Nanobody variants against a Ner DNA-binding protein

The target was a Ner winged helix-turn-helix DNA-binding domain-containing protein from Pseudomonadota.

Target sequence: MRQHQRIKASLQLRGTSLSAIARQLEVRASTVTTVSQGLRRSERIESAIAGALGLAPRDLWPERYQQRTEGEAPQ

Starting nanobody, numbered sequentially along the chain: QVQLVESGGGLVQAGGSLRLSCAASGFLLSVFNAAWFRRAPGKEREFVAAITPIRGSTYYADSVKGRFTISRDHAKNTVSLQMNSLRPEDTAVYYCAAVIFLFGSVSRPSSYYYWGQGTRVTVSA

This is the structural model for those sequences.
Amino acid sequence: MRQHQRIKASLQLRGTSLSAIARQLEVRASTVTTVSQGLRRSERIESAIAGALGLAPRDLWPERYQQRTEGEAPQ
Amino acid sequence: QVQLVESGGGLVQAGGSLRLSCAASGFLLSVFNAAWFRRAPGKEREFVAAITPIRGSTYYADSVKGRFTISRDHAKNTVSLQMNSLRPEDTAVYYCAAVIFLFGSVSRPSSYYYWGQGTRVTVSA
């Protein structure tokens, strides 16, 4: 299952949606969908999607937030 | 890992000022509802101030109106609380809190998902 579909399903389980995020940020729903699909970058929208899931953006898109692998503590 | 970290607490005389800061790592705090709460010794957490995402509307407890100002610094990814005309009853640990969707009251701690560890403010007479 693609990451975008997992995001949508996870938001639905939490009683929200990409559309609700768009409304709160005062942006078009299509913009939020495009970011969720990985076709566009936006730190604002990525933070909101991840925050609605109780996550950080790098938990959803580790390749986009690759600041430094040596800087992360070995887990 | 998402963290909120408060700073700027300390000891100050009544009538003085302090500025608290809440920094976020791992996400842009500007898209969250953010708030300050405080807990005095032996008491429950008390709402202090909140700021909404996007439009930046602010809310204050009656006890701090006119003395405290909540604000955002988008470039630093922080939320701050400027505390003027401090009184001994402002002595508390101050906590930063955040949530994407505010479904409940702005003043209830259960409305917020992310929390910092707190910074201590002591106001001497």

All structures and binding outcomes here were predicted, with no laboratory measurements behind them.

The first trial mutated valine 31 to tyrosine in the binder's CDR1, and the variant underperformed the starting design in silico by a wide margin. Val31 had nestled against the target's helical residues Leu25, Arg44, Ser47 and Ala48. With tyrosine, no reliable complex was predicted, suggesting that this site had too little room for an aromatic ring.

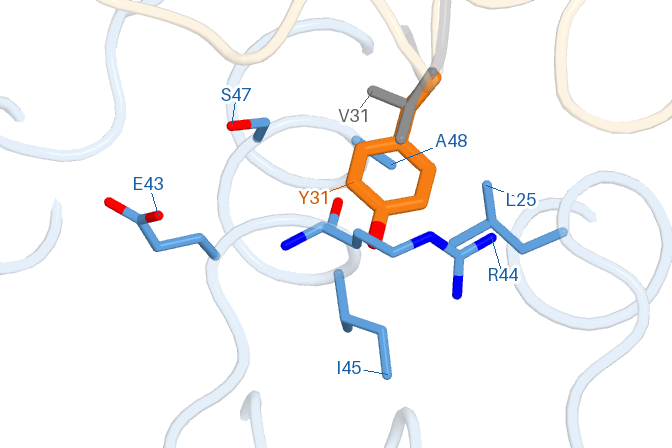
Valine 31 (old side chain, gray) to tyrosine (new, orange), overlaid on the earlier pose, with target Leu25, Arg44, Ser47 and Ala48 in blue. Only one of the repeated predictions is pictured each time, with dashes for its possible hydrogen bonds; the discussion ignores those that don't recur across predictions.

Changing isoleucine 54 to valine in CDR2 gave a design that far outperformed the start in silico and became the running best. Isoleucine had rested on target Leu25, whereas valine met both Leu25 and Glu26. Binder Pro53 also gained packing against target Gln24, and binder Phe101 against target Ala52. Removing one carbon may have let the loops settle closer.

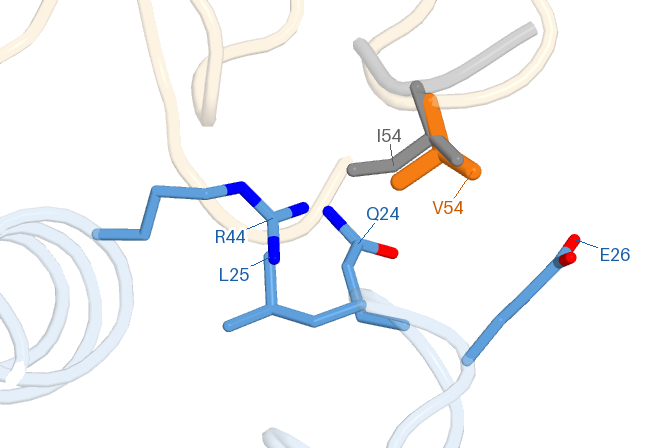
Isoleucine 54 to valine, beside target Gln24, Leu25, Glu26 and Arg44.

Next door in CDR2, arginine 55 to leucine heavily underperformed the running best in silico. Arg55 had lain against target Glu26 and formed a salt bridge with it, while the leucine variant could not be placed with confidence. Leucine cannot pair with a carboxylate, so the lost charge was a likely cause.

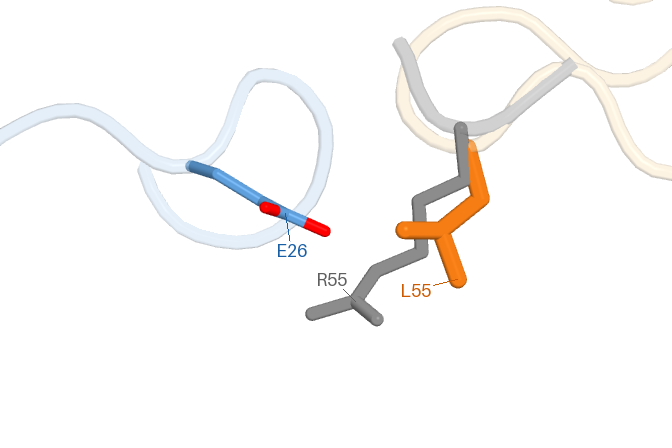
Arginine 55 to leucine, overlaid on the earlier pose, with target Glu26.

In CDR3, isoleucine 100 to leucine also underperformed severely in silico. Ile100 had hydrogen-bonded through its backbone to target Gln24 and covered Ala48, Gly51 and Ala52 on a target helix. Leucine left the binding mode uncertain. Because these side chains match in size and are similarly hydrophobic, shape probably mattered against this patch of small residues.

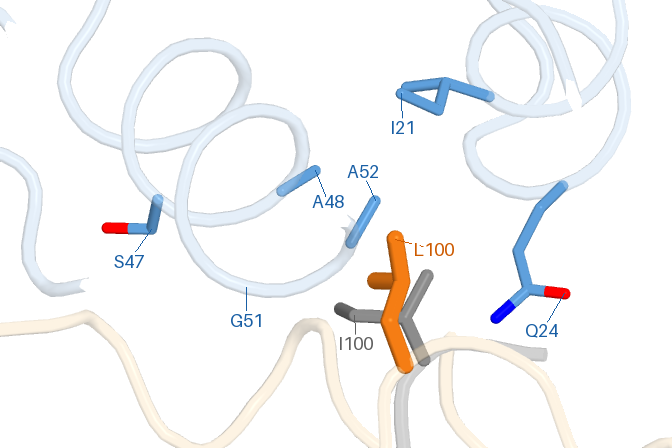
Isoleucine 100 to leucine, with target Gln24, Ala48, Gly51 and Ala52.

A trial of asparagine 33 to arginine, in CDR1, greatly underperformed in silico. Asn33 had only grazed target Gln24, yet the arginine variant had no dependable predicted pose. The longer side chain may have caused crowding, but the contacts did not establish a cause.

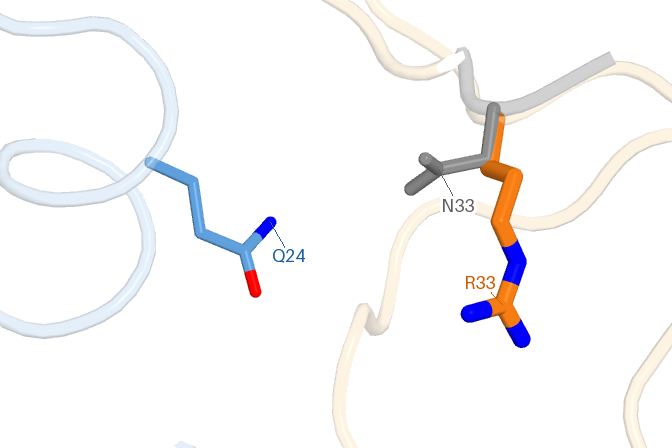
Asparagine 33 to arginine, near target Gln24.

Mutating phenylalanine 103 to arginine in CDR3 outperformed the running best in silico, and Arg103 was carried forward with Val54. Phenylalanine had made no consistent contact, whereas arginine hydrogen-bonded to the backbone of target Arg14 and Gly15, where a helix gave way to a loop. Such helix ends expose carbonyl oxygens, which plausibly suited a positive side chain.

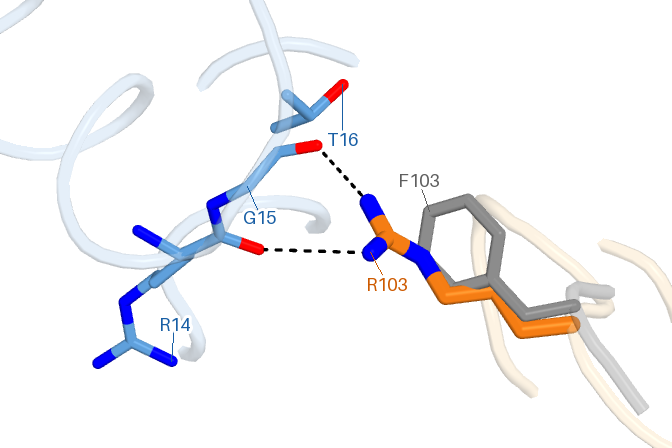
Phenylalanine 103 to arginine, with target Arg14, Gly15 and Thr16.

With isoleucine 100 changed to threonine in CDR3, the design markedly underperformed the new running best in silico. Threonine kept the backbone bond to target Gln24 and the packing on Ala52, and added hydrogen bonds to the backbone of Gly51 and Ala52. However, it stopped packing against target Ala48 and Gly51, and binder Tyr114 lost its packing on Gly51 too. Together with the leucine result, this suggested a need for both isoleucine's shape and its nonpolar surface.

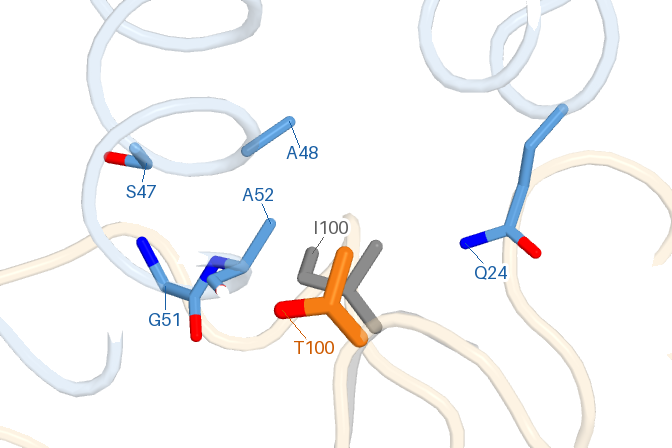
Isoleucine 100 to threonine, with target Gln24, Ala48, Gly51 and Ala52.

Back in CDR2, valine 54 to alanine underperformed by a large margin in silico. Valine's packing against target Leu25 and Glu26 gave way to faint contact with Gln24 and Arg44. The position seemed to have a preferred size, with isoleucine too large to seat well and alanine too small to fill the space.

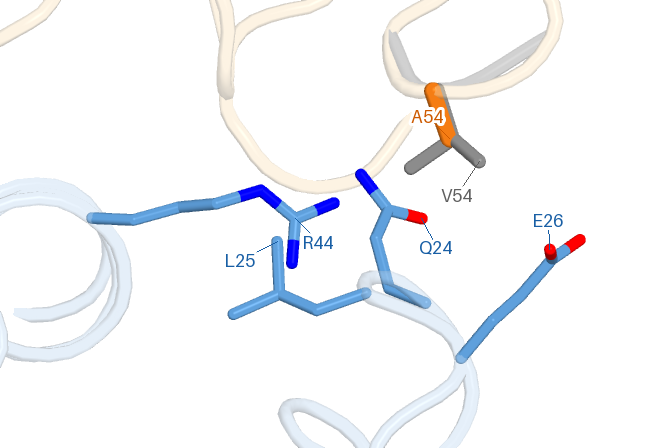
Valine 54 to alanine, beside target Gln24, Leu25, Glu26 and Arg44.

The neighboring mutation, proline 53 to leucine, strongly underperformed in silico. Pro53 had leaned on target Gln24, and no convincing complex emerged once it was replaced. Proline's ring restricts the backbone, so leucine may have loosened CDR2, although its extra bulk could also have been responsible.

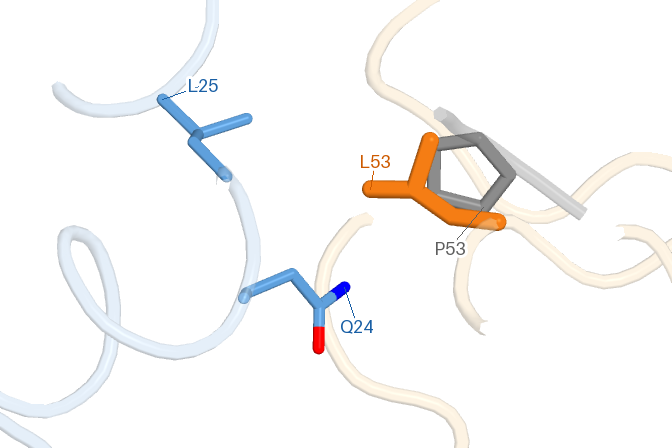
Proline 53 to leucine, near target Gln24 and Leu25.

In CDR1, glycine 26 to leucine outperformed the running best in silico and was kept alongside Val54 and Arg103. Glycine had merely brushed target Ala56 and Pro57, while leucine settled against Ala56 and Arg58. The gain probably came from covering nonpolar surface, which both an alanine methyl group and the carbon stem of an arginine can offer.

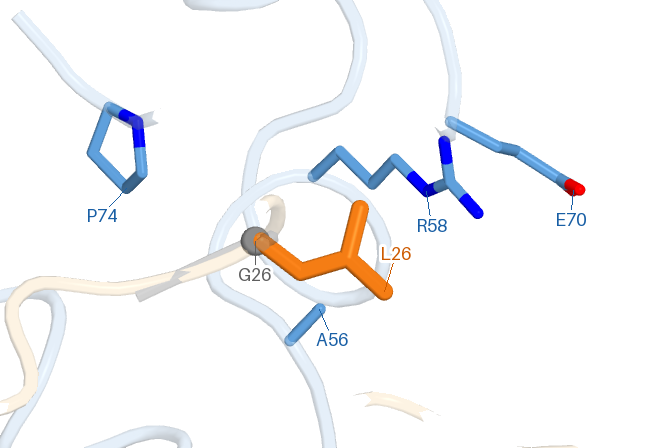
Glycine 26 to leucine, with target Ala56, Arg58, Glu70 and Pro74.

Further along CDR1, phenylalanine 32 to histidine underperformed sharply in silico. Phe32 had lain over target Gly51, but the histidine variant had no well-defined placement. Glycine leaves an open patch on a helix, and a smaller, more polar ring may have covered it poorly.

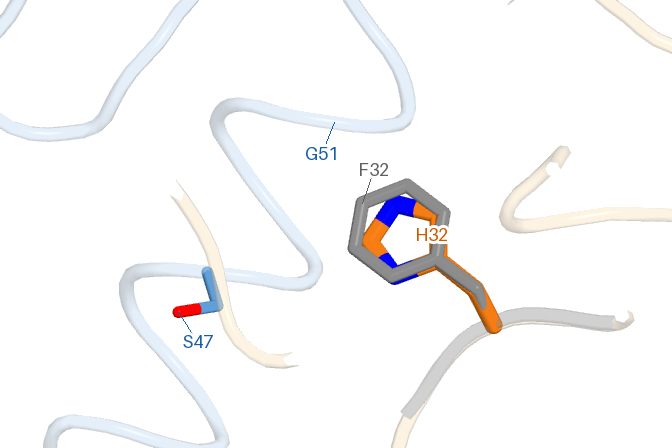
Phenylalanine 32 to histidine, overlaid on the earlier pose, with target Ser47 and Gly51.

The CDR3 mutation arginine 103 to serine underperformed in silico, though less drastically. In the running best, Arg103 donated a hydrogen bond to the backbone of target Arg14, whereas serine made no lasting contact. Short and uncharged, it presumably lacked the reach or attraction to engage the helix end.

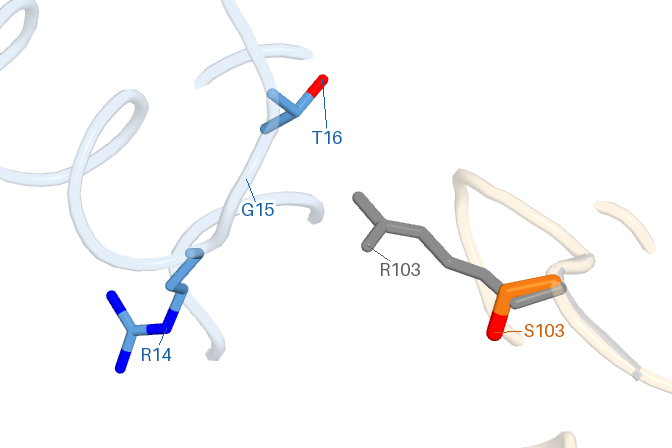
Arginine 103 to serine, with target Arg14, Gly15 and Thr16.

Changing phenylalanine 101 to valine, also in CDR3, produced a variant that far underperformed the running best in silico. The ring had spanned target Thr16, Ala20, Ile21, Gln24 and Ala52, while valine reached only Ala20 and Ile21. Binder Ile100 lost its backbone bond to target Gln24, and binder Arg103 its bond to target Arg14. Binder Leu102 took up a backbone bond to Gln24 and binder Arg55 gained packing on target Glu26, but these did not compensate. The large ring appeared to hold the surrounding loop in place.

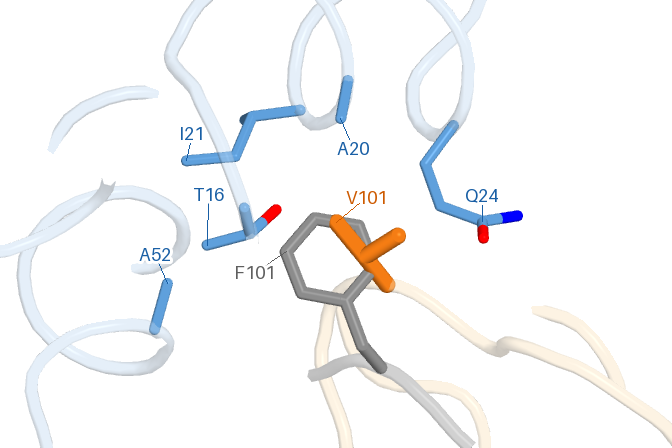
Phenylalanine 101 to valine, with target Thr16, Ala20, Ile21, Gln24 and Ala52.

Asparagine 33 to glycine, in CDR1, underperformed heavily in silico. Only a marginal contact with target Gln24 was at stake, yet the complex could no longer be modelled reliably, so the contacts did not explain the loss. Since both arginine and glycine fared poorly, Asn33 may have supported the binder's own loop structure.

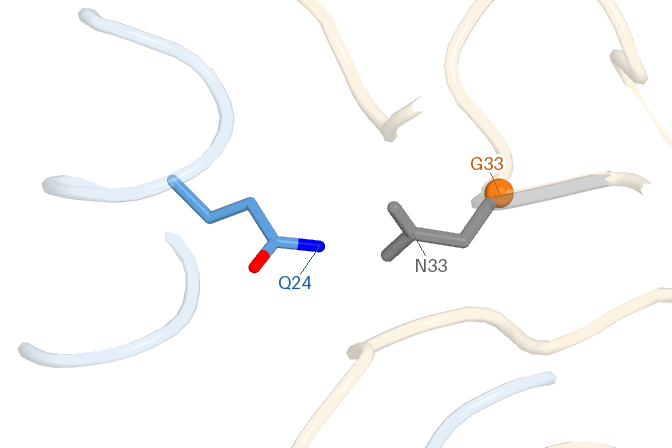
Asparagine 33 to glycine, overlaid on the earlier pose, near target Gln24.

Another CDR1 trial, leucine 26 to tryptophan, underperformed in silico, and leucine stayed. Tryptophan retained contact with target Ala56 and Arg58 and also reached Arg68, so the contacts alone did not account for the decline. With leucine ahead of both glycine and tryptophan, a medium-sized side chain seemed to fit best.

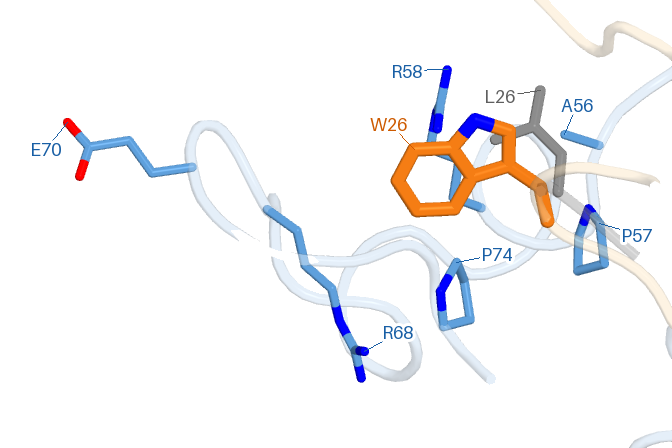
Leucine 26 to tryptophan, with target Ala56, Pro57, Arg58 and Arg68.

Arginine 103 to lysine in CDR3 roughly matched the running best in silico, and arginine was retained. Lysine made no persistent contact, giving up the bond to the backbone of target Arg14 at no evident cost. As phenylalanine and serine had both trailed arginine, a long, positively charged side chain probably mattered more than that particular bond.

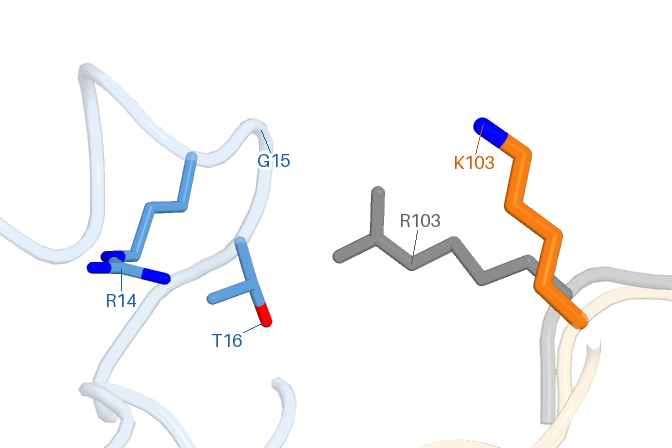
Arginine 103 to lysine, with target Arg14, Gly15 and Thr16.

The best design overall combined glycine 26 to leucine, isoleucine 54 to valine and phenylalanine 103 to arginine. It far outperformed the start in silico, and its interface was predicted with confidence.

Final sequence: QVQLVESGGGLVQAGGSLRLSCAASLFLLSVFNAAWFRRAPGKEREFVAAITPVRGSTYYADSVKGRFTISRDHAKNTVSLQMNSLRPEDTAVYYCAAVIFLRGSVSRPSSYYYWGQGTRVTVSA

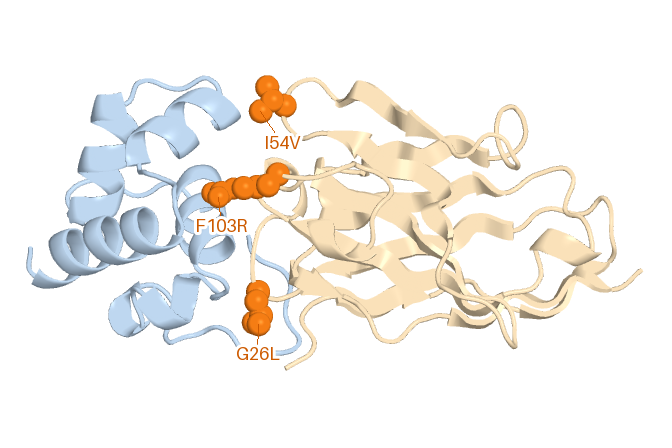
The final complex, with the target pale blue, the binder pale orange and the side chains that differ from the start as orange spheres.

Against this target, the predictions favored a closely fitted hydrophobic center. On the binder, that meant a small valine at 31 against target Leu25 and Ala48, phenylalanine at 32 over target Gly51, isoleucine at 100 across target Ala48, Gly51 and Ala52, and a large ring at 101 against target Ala20, Ile21 and Gln24. Around that center they favored leucine at binder position 26, valine at 54, arginine at 55 to pair with target Glu26, and arginine or lysine at 103. Binder Leu28, Tyr113 and Tyr114 also contributed modelled contacts but were never varied.

The predictions disfavored extra bulk at binder positions 26 and 31, a larger or smaller residue at 54, polar replacements at 32 and 100, a small side chain at 101, and loss of positive charge at 55 or 103. They also argued for keeping Asn33 and Pro53 despite their modest contacts, and for caution even with a swap as mild as isoleucine 100 to leucine.